# Mutating an antibody against a wild rice protein

The target is a bifunctional inhibitor/plant lipid transfer protein/seed storage helical domain-containing protein from Oryza brachyantha.

Target sequence: MIGECKKYEGWPAEPKVEPSEACCAVWQRANIPCLCAGVTEEKEKVWCMEKVVYVAKFCKKPLQPGYQCGSYTVPPVLGQ

Starting antibody Fv, with heavy (H:) and light (L:) chains each numbered sequentially: VH: QVQLQQSGPELVRPGVSVKISCKGSGYTFTSYHMHWVKQSHAESLEWIGVIYPRRGVANYNQKFKDKATMTVDISSSTAYLELARLTSEDSAIYYCARESIDINALDYWGQGTLVTVSS VL: DIVMTQTPKFLLVSAGDKVTITCKASQSIDFLLTWYQQKPGQSPKLLIYYASNRYTGVPDRFTGSGYGTDFTFTISTVQAEDLAVYFCQQDTYLTSTFGGGTKVEIK

In silico complex, binder last:
């Protein structure tokens, strides 16, 4: 994924760690369609997509619920 | 039951400081971000900033950077807003409000704290 | 800073009327637009998040739409209890901004 964010996006799915300012700054510049085009079932073995979704939310550039990010479907908003 | 309970109204003279409290209950305090909002009149909401309780890091609206200081005390589940060198322009209702990152919105608000600065 | 321009500032309507409120952002905020209701003497309450999603317990007459810079909030059939000031808010990285508010009165 993005180098400044790599330590927040790896397996196992827990615990989720709040990303740094440096990670969020890079995430803000990300081209989401381009990034999502690189998400394959093979890449999901390296990138924990639950954590990617968490980083996106925390950094205030969320992946839209239901969006098809390559091989991964962003889950709906649950429990409010 | 989620609740944000703010400290009572403040009537103060110009030049002093005040510290407003906001106690969160009914939820895990460190799992949500805390915002502070100023309301000078019925049709004016201004964002002061956000504090992230887990790390104690705050992000301020540039307008309020030299006026406001946000802190938290995790052990008491309480957020604080300190307003420095008060003037009549600081007279307002101040709200704390909880953010859920899942919805990017302020889902619960405190009852507000009235600050009145008088000569 | 992202400026949120909310129009109109004031509406006087009859019960049963449709209310339409617009917020325009000075730059794209994608879908990160929130609507709040503040009744007299009360704190703001969350109505709509992610531009179009009703928060739990919000009646169906309240709807939101938009993406990018242009957002619309609608009360399909306004009721007497909807007398309030309505605010939009953007909350993107580093800054958050409220719209100037819309006071809705029922005659």
């Amino acid at each position: 994924m993005i180098g400044e964010c790599k330590k927040y996006e790896g397996w196992p799915a827990e615990p989720k760690v709040e990303p740094s300012e440096a990670c969020c700054a890079v995430w803000q510049r990300a081209n989401i369609p381009c990034l999502c085009a690189g998400v394959t079932e093979e890449k999901e073995k390296v990138w924990c997509m639950e954590k990617v979704v968490y980083v996106a939310k925390f950094c205030k550039k969320p992946l839209q619920p239901g969006y098809q990010c390559g091989s991964y479907t962003v889950p709906p908003v649950l429990g409010q | 039951q989620v609740q944000l309970q703010q400290s009572g109204p403040e009537l103060v003279r110009p030049g002093v400081s005040v510290k407003i409290s906001c106690k969160g209950s009914g939820y895990t305090f460190t799992s949500y971000h805390m915002h502070w909002v100023k309301q000078s009149h019925a049709e004016s909401l201004e964002w002061i900033g956000v504090i992230y309780p887990r790390r104690g890091v705050a992000n301020y609206n540039q307008k309020f950077k030299d006026k406001a200081t946000m802190t938290v005390d995790i052990s008491s589940s309480t957020a604080y807003l300190e307003l420095a060198r008060l003037t009549s322009e600081d007279s307002a209702i101040y709200y704390c409000a909880r953010e859920s990152i899942d919805i990017n919105a302020l889902d619960y608000w405190g009852q507000g704290t009235l600050v009145t600065v008088s000569s | 800073d992202i400026v949120m321009t909310q129009t109109p500032k004031f509406l006087l309507v009859s019960a049963g009327d449709k209310v339409t409120i617009t917020c325009k952002a000075s730059q794209s905020i994608d879908f990160l637009l929130t609507w709040y209701q503040q009744k007299p003497g009360q704190s703001p309450k969350l109505l709509i998040y992610y531009a179009s999603n009703r928060y739990t317990g919000v009646p169906d007459r309240f709807t939101g739409s938009g993406y990018g810079t242009d957002f619309t909030f609608t009360i399909s059939t306004v009721q007497a209890e909807d007398l309030a000031v309505y605010f939009c808010q953007q909350d993107t990285y580093l800054t958050s901004t409220f719209g100037g508010g819309t006071k809705v009165e029922i005659k």

Every structure and binding outcome here comes from computation, and none has been measured.

## Design 1: L:Phe31

Mutating L:Phe31 to Ser in CDR-L1 is predicted to destabilize the complex. The phenyl ring rests against Pro62 and Gln64 in a target loop (target residues carry no prefix), whereas serine makes no lasting contact. L:Tyr49 also loses its hydrogen bond to Gln80, and L:Tyr50 leaves Pro65. The ring probably helps seat the light chain, so the starting antibody remains the working design.

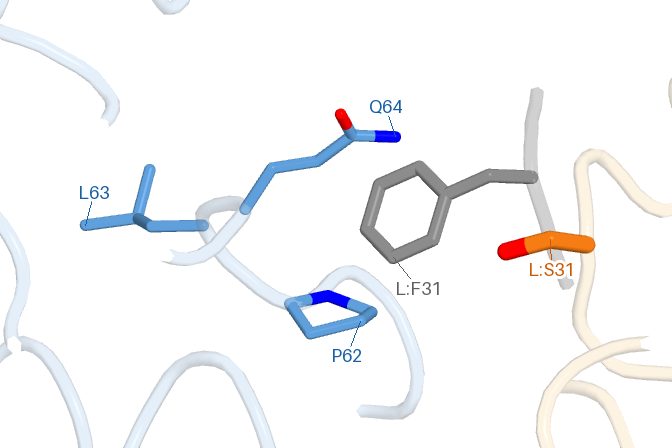
L:Phe31 (gray) to Ser (orange), with target residues Pro62, Leu63 and Gln64 in blue. Only one of the repeated predictions is pictured each time, with dashes for its possible hydrogen bonds; the text follows the consensus of the predictions, so the two can differ.

## Design 2: H:Tyr52, H:Asp102 and L:Tyr50

With H:Tyr52 to Leu, H:Asp102 to Phe and L:Tyr50 to Phe, the antibody is much less likely to bind, by the model. No reliable complex emerges. Phenylalanine cannot replace the salt bridge from H:Asp102 in CDR-H3 to Lys57, which is one plausible cause. However, L:Tyr50 also gives up its hydroxyl beside Pro62, Pro65 and Val77, and even H:Tyr52, without a steady target contact, could matter.

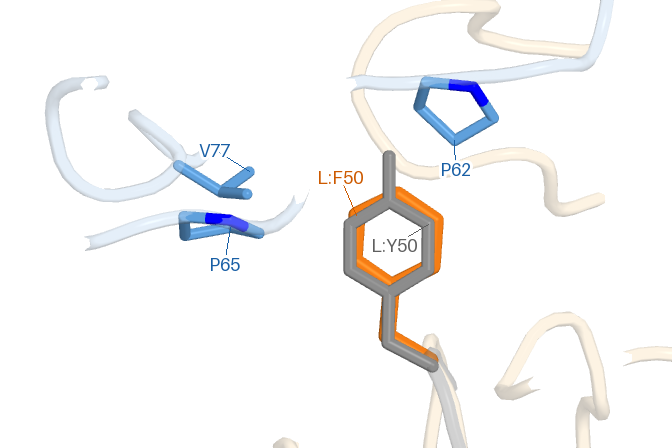
L:Tyr50 to Phe, shown with the target's Pro62, Pro65 and Val77.

## Design 3: L:Phe31, L:Tyr55 and L:Tyr93

Combining L:Phe31 to Ala, L:Tyr55 to Phe and L:Tyr93 to Pro reduces predicted binding. L:Ala31 leaves Pro62 and only grazes Gln64, while L:Phe55 retains little contact with Gln80. Proline in CDR-L3 keeps Cys24 and Gln28 and adds Cys59 and Lys60, but lacks tyrosine's hydrogen bond to the Glu21 backbone. Heavy-chain hydrogen bonds rearrange too, and the gains apparently fail to offset the losses.

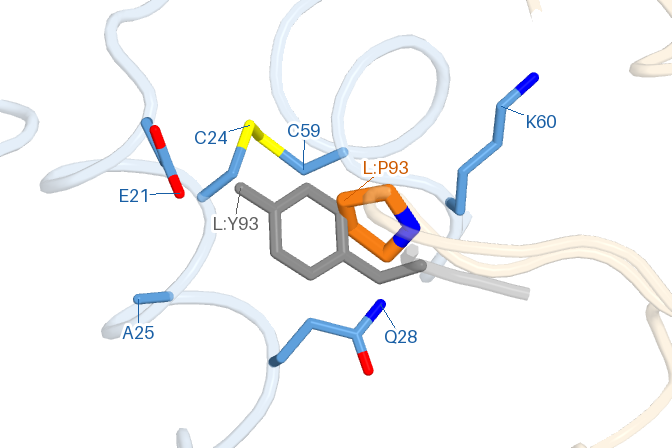
L:Tyr93 to Pro, with target residues including Glu21, Cys24, Gln28 and Cys59.

## Design 4: H:Arg54

Changing H:Arg54 to Tyr in CDR-H2 leaves the design behind in the prediction. Arginine both lies against Glu18 and forms a salt bridge with it, and tyrosine preserves only the physical contact. The L:Tyr93 hydrogen bond to Glu21 also disappears. Covering this acidic loop residue seems less useful than pairing with its charge.

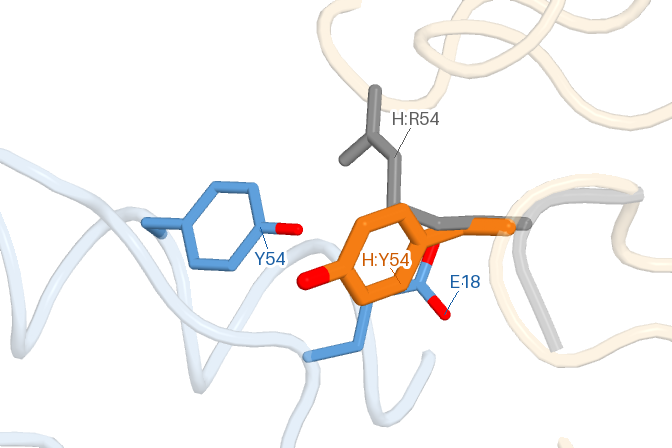
H:Arg54 to Tyr beside the target's Glu18 and Tyr54.

## Design 5: H:Asn104 and L:Phe31

Together, H:Asn104 to Glu and L:Phe31 to Asn are predicted to destabilize the complex severely. Glutamate might seem a natural substitute for an asparagine that hydrogen-bonds to Lys60, but H:Glu99 and L:Asp91 already pair with that lysine. Another acid could crowd them, and the ring against Pro62 is gone as well. The model cannot place the antibody with confidence, so both explanations are tentative.

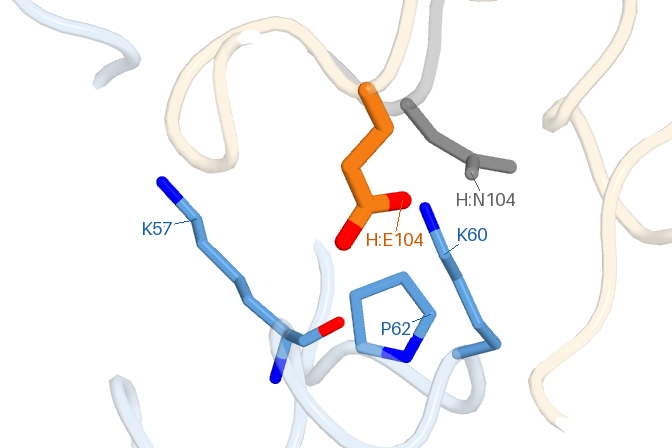
H:Asn104 to Glu, with Lys57, Lys60 and Pro62 of the target.

## Design 6: H:Arg55

The mutation H:Arg55 to Glu gives an antibody predicted to bind more weakly. This CDR-H2 arginine forms a salt bridge with Glu18, and reversing its charge puts two carboxylates close together. Repulsion is a likely contributor. L:Tyr93 again loses its bond to the Glu21 backbone.

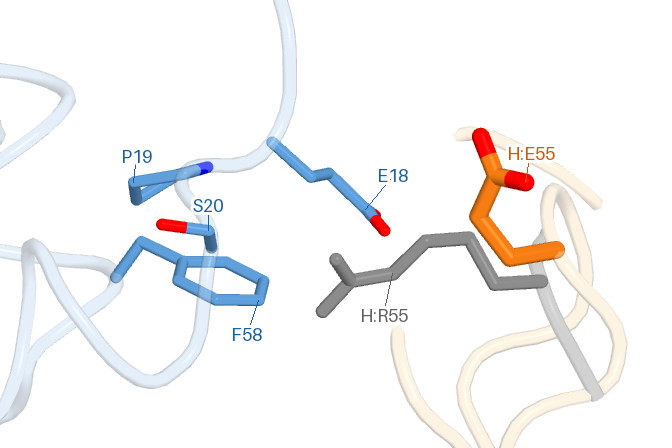
H:Arg55 to Glu near target residues Glu18, Pro19, Ser20 and Phe58.

## Design 7: H:His33, L:Phe31 and L:Thr92

Making H:His33 to Phe, L:Phe31 to Ile and L:Thr92 to Gly sharply reduces predicted binding. In the working design, the histidine meets Phe58, the phenylalanine covers Pro62 and Gln64, and the threonine brushes Lys60. Hydrophobic substitutes look reasonable at the first two sites, though they change shape or remove polar atoms. With no dependable structure, the loss cannot be traced to any one mutation.

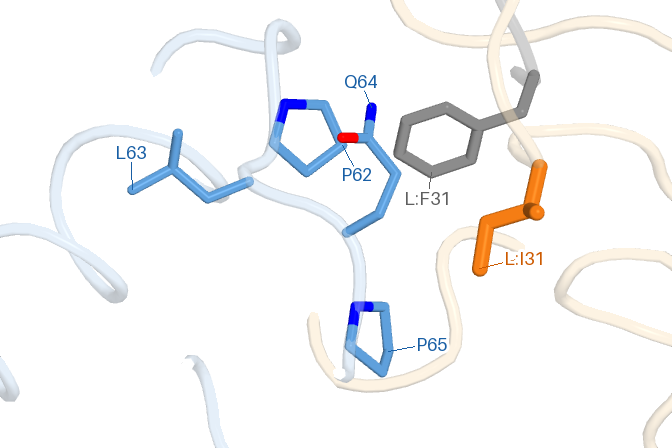
L:Phe31 to Ile beside the target loop from Pro62 to Pro65.

## Design 8: H:Arg55

With H:Arg55 to Asn, the complex is predicted to be less stable. The shorter, neutral side chain hardly reaches Glu18, and both the salt bridge and the L:Tyr93 bond to Glu21 are lost. Since asparagine brings no negative charge, repulsion is probably only part of the story in design 6. Arginine's reach and hydrogen-bonding ability appear useful in themselves.

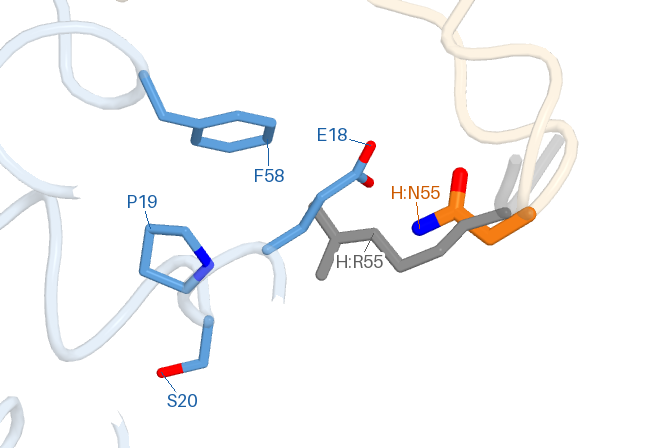
H:Arg55 to Asn, with the target's Glu18, Pro19, Ser20 and Phe58.

## Design 9: H:His33 and L:Tyr50

Pairing H:His33 to Val with L:Tyr50 to Lys puts the design far behind in the prediction. Both mutations remove rings, one from Phe58 and the other from Pro62, Pro65 and Val77. Valine is short, and lysine brings a charge to a largely nonpolar patch. Either could be costly, but the model finds no convincing arrangement to inspect.

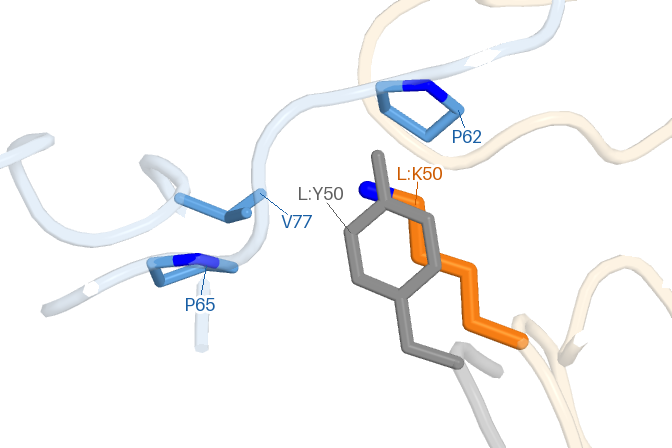
L:Tyr50 to Lys, shown against target residues Pro62, Pro65 and Val77.

## Design 10: L:Tyr49

Mutating L:Tyr49 to Gln makes the antibody less likely to bind, by the model. This framework tyrosine lies against the target's terminal Gln80 and hydrogen-bonds to it, while glutamine merely skims Val77. Contacts also slip between H:Arg54 and Glu18, H:Ile101 and Lys57, and L:Tyr93 and Glu21. Although outside the CDRs, the ring may help orient the whole antibody.

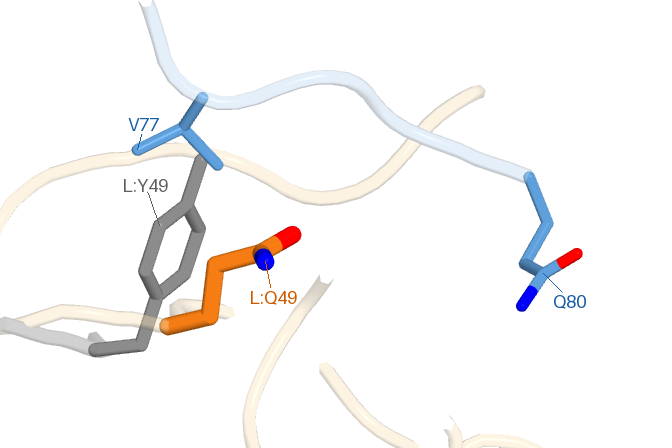
L:Tyr49 to Gln near the target's Val77 and Gln80.

## Design 11: H:His33

Changing H:His33 to Arg in CDR-H1 is predicted to stabilize the complex. Arginine keeps histidine's contact with Phe58 and adds a hydrogen bond to that residue's backbone. Its long side chain probably suits this helix end, where backbone carbonyls tend to be available. The gain comes despite the nearby positive charge of Lys60 and the loss of the L:Tyr93 bond to Glu21, which therefore seems dispensable. This becomes the working design.

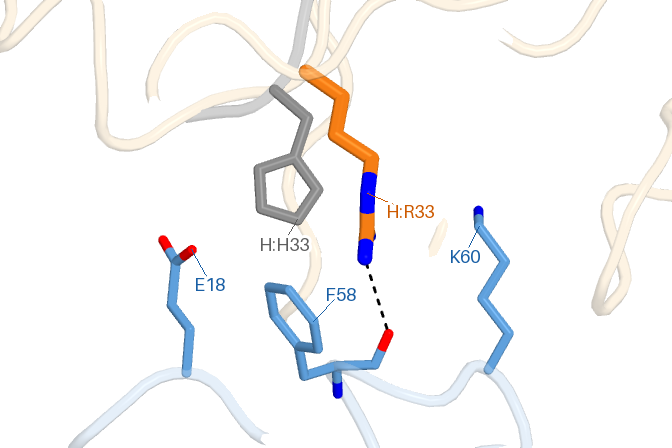
H:His33 to Arg, with Glu18, Phe58 and Lys60 of the target.

## Design 12: L:Phe31, L:Leu32 and L:Tyr55

After L:Phe31 to Arg, L:Leu32 to Ile and L:Tyr55 to Gly, the antibody is predicted to bind far more weakly. Two residues that cover Pro62 change together, one gaining a charge and the other branching closer to its backbone. Glycine also removes the ring that meets Gln80. Disturbing both patches may be too much, though no trustworthy complex is available to confirm it.

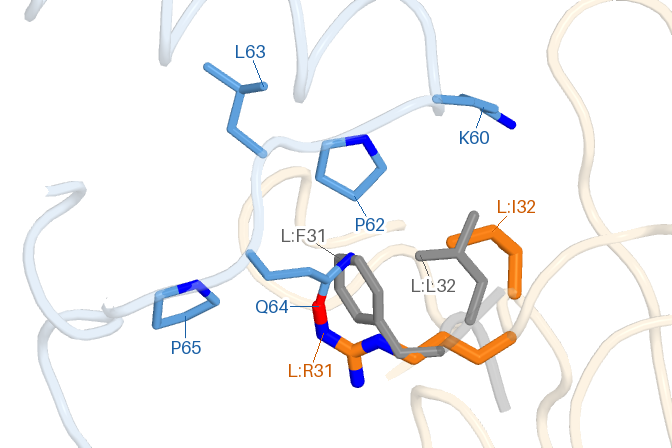
L:Phe31 to Arg and L:Leu32 to Ile, with target residues Lys60 and Pro62 through Pro65.

## Design 13: L:Tyr50

Predicted binding is reduced by L:Tyr50 to Met in CDR-L2. Methionine still touches Pro62 but gives up Pro65 and Val77. Being hydrophobic appears insufficient here, probably because a broad ring can span residues that a narrow, flexible chain cannot. The working design keeps its tyrosine.

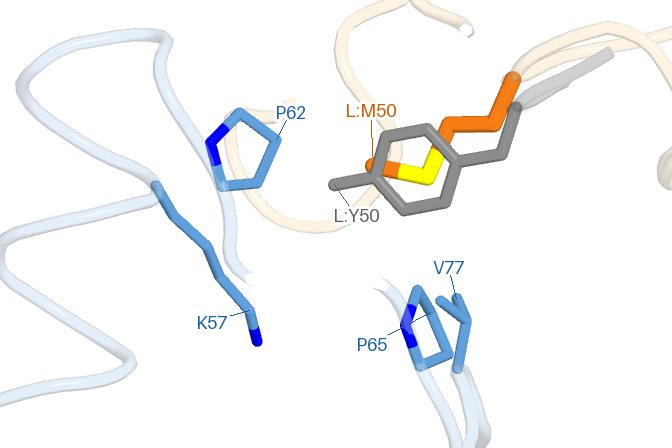
L:Tyr50 to Met among the target's Lys57, Pro62, Pro65 and Val77.

## Design 14: H:Val57 and H:Ala105

With H:Val57 to Ser and H:Ala105 to Gly, the design comes out ahead in the prediction. Neither original residue holds a steady target contact. The serine in CDR-H2 just brushes Glu21, the glycine in CDR-H3 stays clear, and H:Arg55 actually loses its salt bridge to Glu18. These contacts do not explain the gain, although smaller side chains might let the loops settle differently. Both mutations join H:Arg33 in the working design.

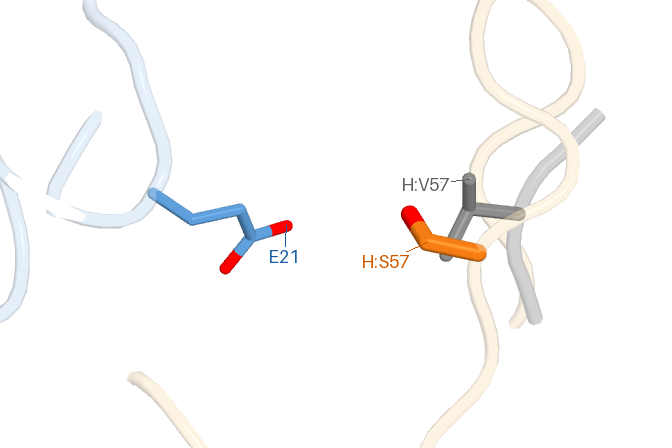
H:Val57 to Ser beside the target's Glu21.

## Design 15: H:Arg33, L:Phe31 and L:Thr92

The combination of H:Arg33 to Trp, L:Phe31 to Tyr and L:Thr92 to Asn is predicted to destabilize the complex greatly. Tryptophan contacts Tyr54 and Phe58 and hydrogen-bonds to Glu18, but drops the bond to the Phe58 backbone. Meanwhile, H:Tyr52 loses the hydrogen bond it now makes to Glu18, and H:Arg54 loses its hold there, salt bridge included.

L:Tyr31 preserves the Pro62 and Gln64 contacts, L:Asn92 still only grazes Lys60, and L:Leu32 and L:Leu94 gain contacts. Disruption around Glu18 is thus the likeliest cause, though tryptophan is not tested alone.

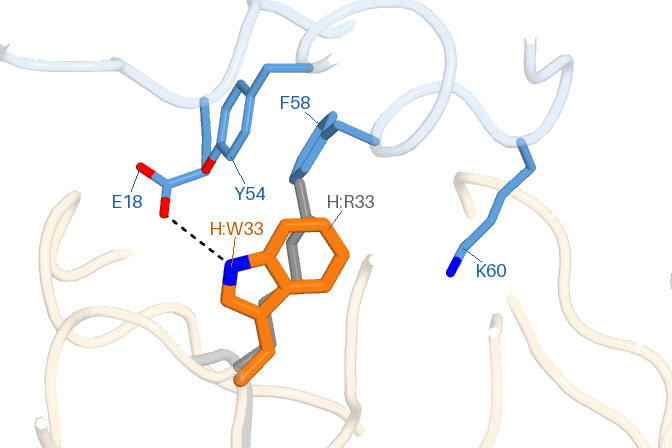
H:Arg33 to Trp, with the earlier antibody overlaid on the new pose beside the target's Glu18, Tyr54, Phe58 and Lys60.

## Design 16: H:Arg54, L:Phe31 and L:Tyr93

Introducing H:Arg54 to Asp, L:Phe31 to Gln and L:Tyr93 to Gln makes binding much less likely, by the model. Aspartate puts an acid where arginine paired with Glu18. The glutamines replace rings that cover Pro62 and Gln64 on one side and Cys24, Gln28 and Cys59 on the other. Any of these could contribute, and the antibody's placement is too uncertain to separate them.

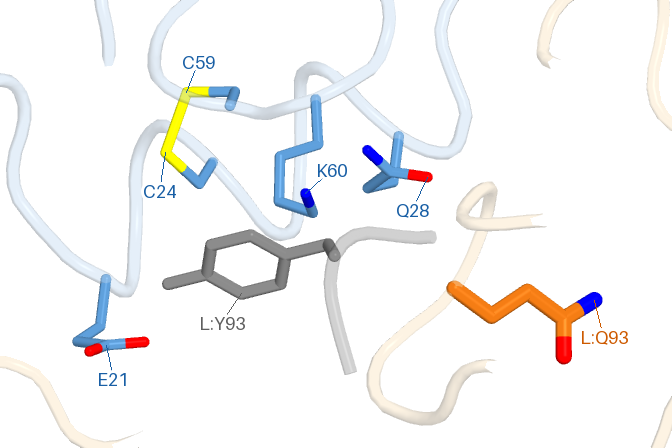
L:Tyr93 to Gln, with the variant overlaid on the earlier pose near target residues including Cys24, Gln28 and Cys59.

## Design 17: L:Phe31, L:Thr92 and L:Tyr93

With L:Phe31 to Glu, L:Thr92 to Ser and L:Tyr93 to Glu, predicted binding falls steeply and no credible complex forms. The serine is a modest change at the edge of Lys60, but both aromatic contacts give way to acids. Burying charge against proline and cysteine is generally unfavorable, and L:Glu93 might also repel Glu21. The working design is unchanged.

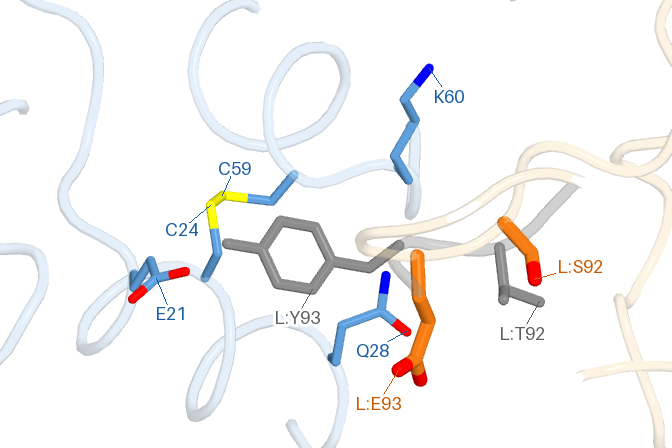
L:Tyr93 to Glu and L:Thr92 to Ser, with the target's Glu21, Cys24, Gln28, Cys59 and Lys60.

## Design 18: H:Ser100, L:Thr92 and L:Thr95

Together, H:Ser100 to Asn, L:Thr92 to Gly and L:Thr95 to Ser improve predicted binding. Asparagine in CDR-H3 gains a faint contact with Gln80. In CDR-L3, glycine skims Lys60 as threonine did, and position 95 still has no steady target contact. So little changes that the cause is unclear, and no single mutation can take the credit. All three are kept, showing that L:Gly92, also present in design 7, can be tolerated.

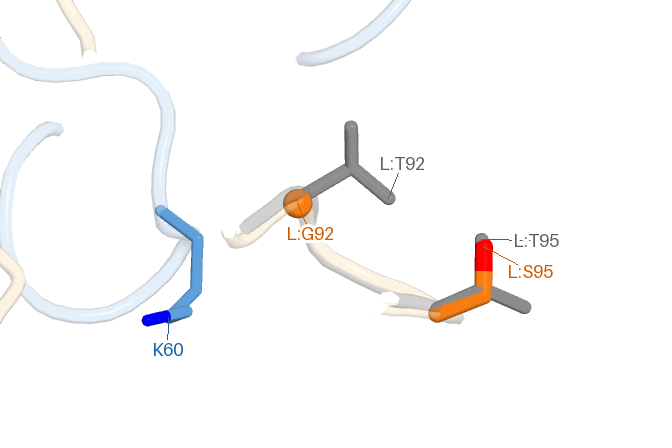
L:Thr92 to Gly and L:Thr95 to Ser, with Lys60 of the target.

## The resulting antibody

Design 18 is the best overall, with a confidently modelled interface and much better predicted binding than the start. It carries H:His33 to Arg, H:Val57 to Ser, H:Ser100 to Asn, H:Ala105 to Gly, L:Thr92 to Gly and L:Thr95 to Ser.

Final sequence: VH: QVQLQQSGPELVRPGVSVKISCKGSGYTFTSYRMHWVKQSHAESLEWIGVIYPRRGSANYNQKFKDKATMTVDISSSTAYLELARLTSEDSAIYYCARENIDINGLDYWGQGTLVTVSS VL: DIVMTQTPKFLLVSAGDKVTITCKASQSIDFLLTWYQQKPGQSPKLLIYYASNRYTGVPDRFTGSGYGTDFTFTISTVQAEDLAVYFCQQDGYLSSTFGGGTKVEIK

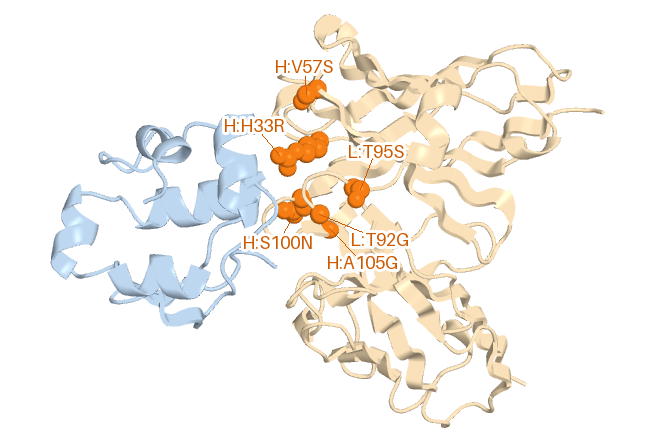
The whole final complex, with the target in pale blue, the antibody in pale orange and the mutated side chains as orange spheres.

## What this target wants

Around the target's Glu18 and Phe58, the predictions favor long, positively charged hydrogen-bond donors. H:Arg33, the only mutation to improve predicted binding on its own, bonds to the Phe58 backbone. H:Arg54 forms a salt bridge with Glu18, supported by a hydrogen bond from H:Tyr52, while H:Arg55 ends up bonding to the backbone of Glu18 and Pro19.

The target's lysines are met by acids in the model: H:Asp102 at Lys57, and H:Glu99 and L:Asp91 at Lys60, where neutral H:Asn104 adds a hydrogen bond. Hydrophobic H:Ile101 lies against Tyr54, Lys57 and Phe58, and H:Ile103 meets Gln80.

On the light chain, the predictions favor broad rings and nonpolar contact. L:Phe31, L:Leu32 and L:Tyr50 surround Pro62, L:Tyr49 covers Val77 and Gln80, and L:Tyr93 rests on Cys24, Gln28 and Cys59. The evidence is clearest at L:Phe31, L:Tyr49 and L:Tyr50, where single mutations each reduce predicted binding.

The predictions argue against removing those rings, placing acids beside Glu18, or replacing H:Arg54 or H:Arg55 with neutral residues. They favor keeping these anchors and making modest changes in the neighboring loop positions.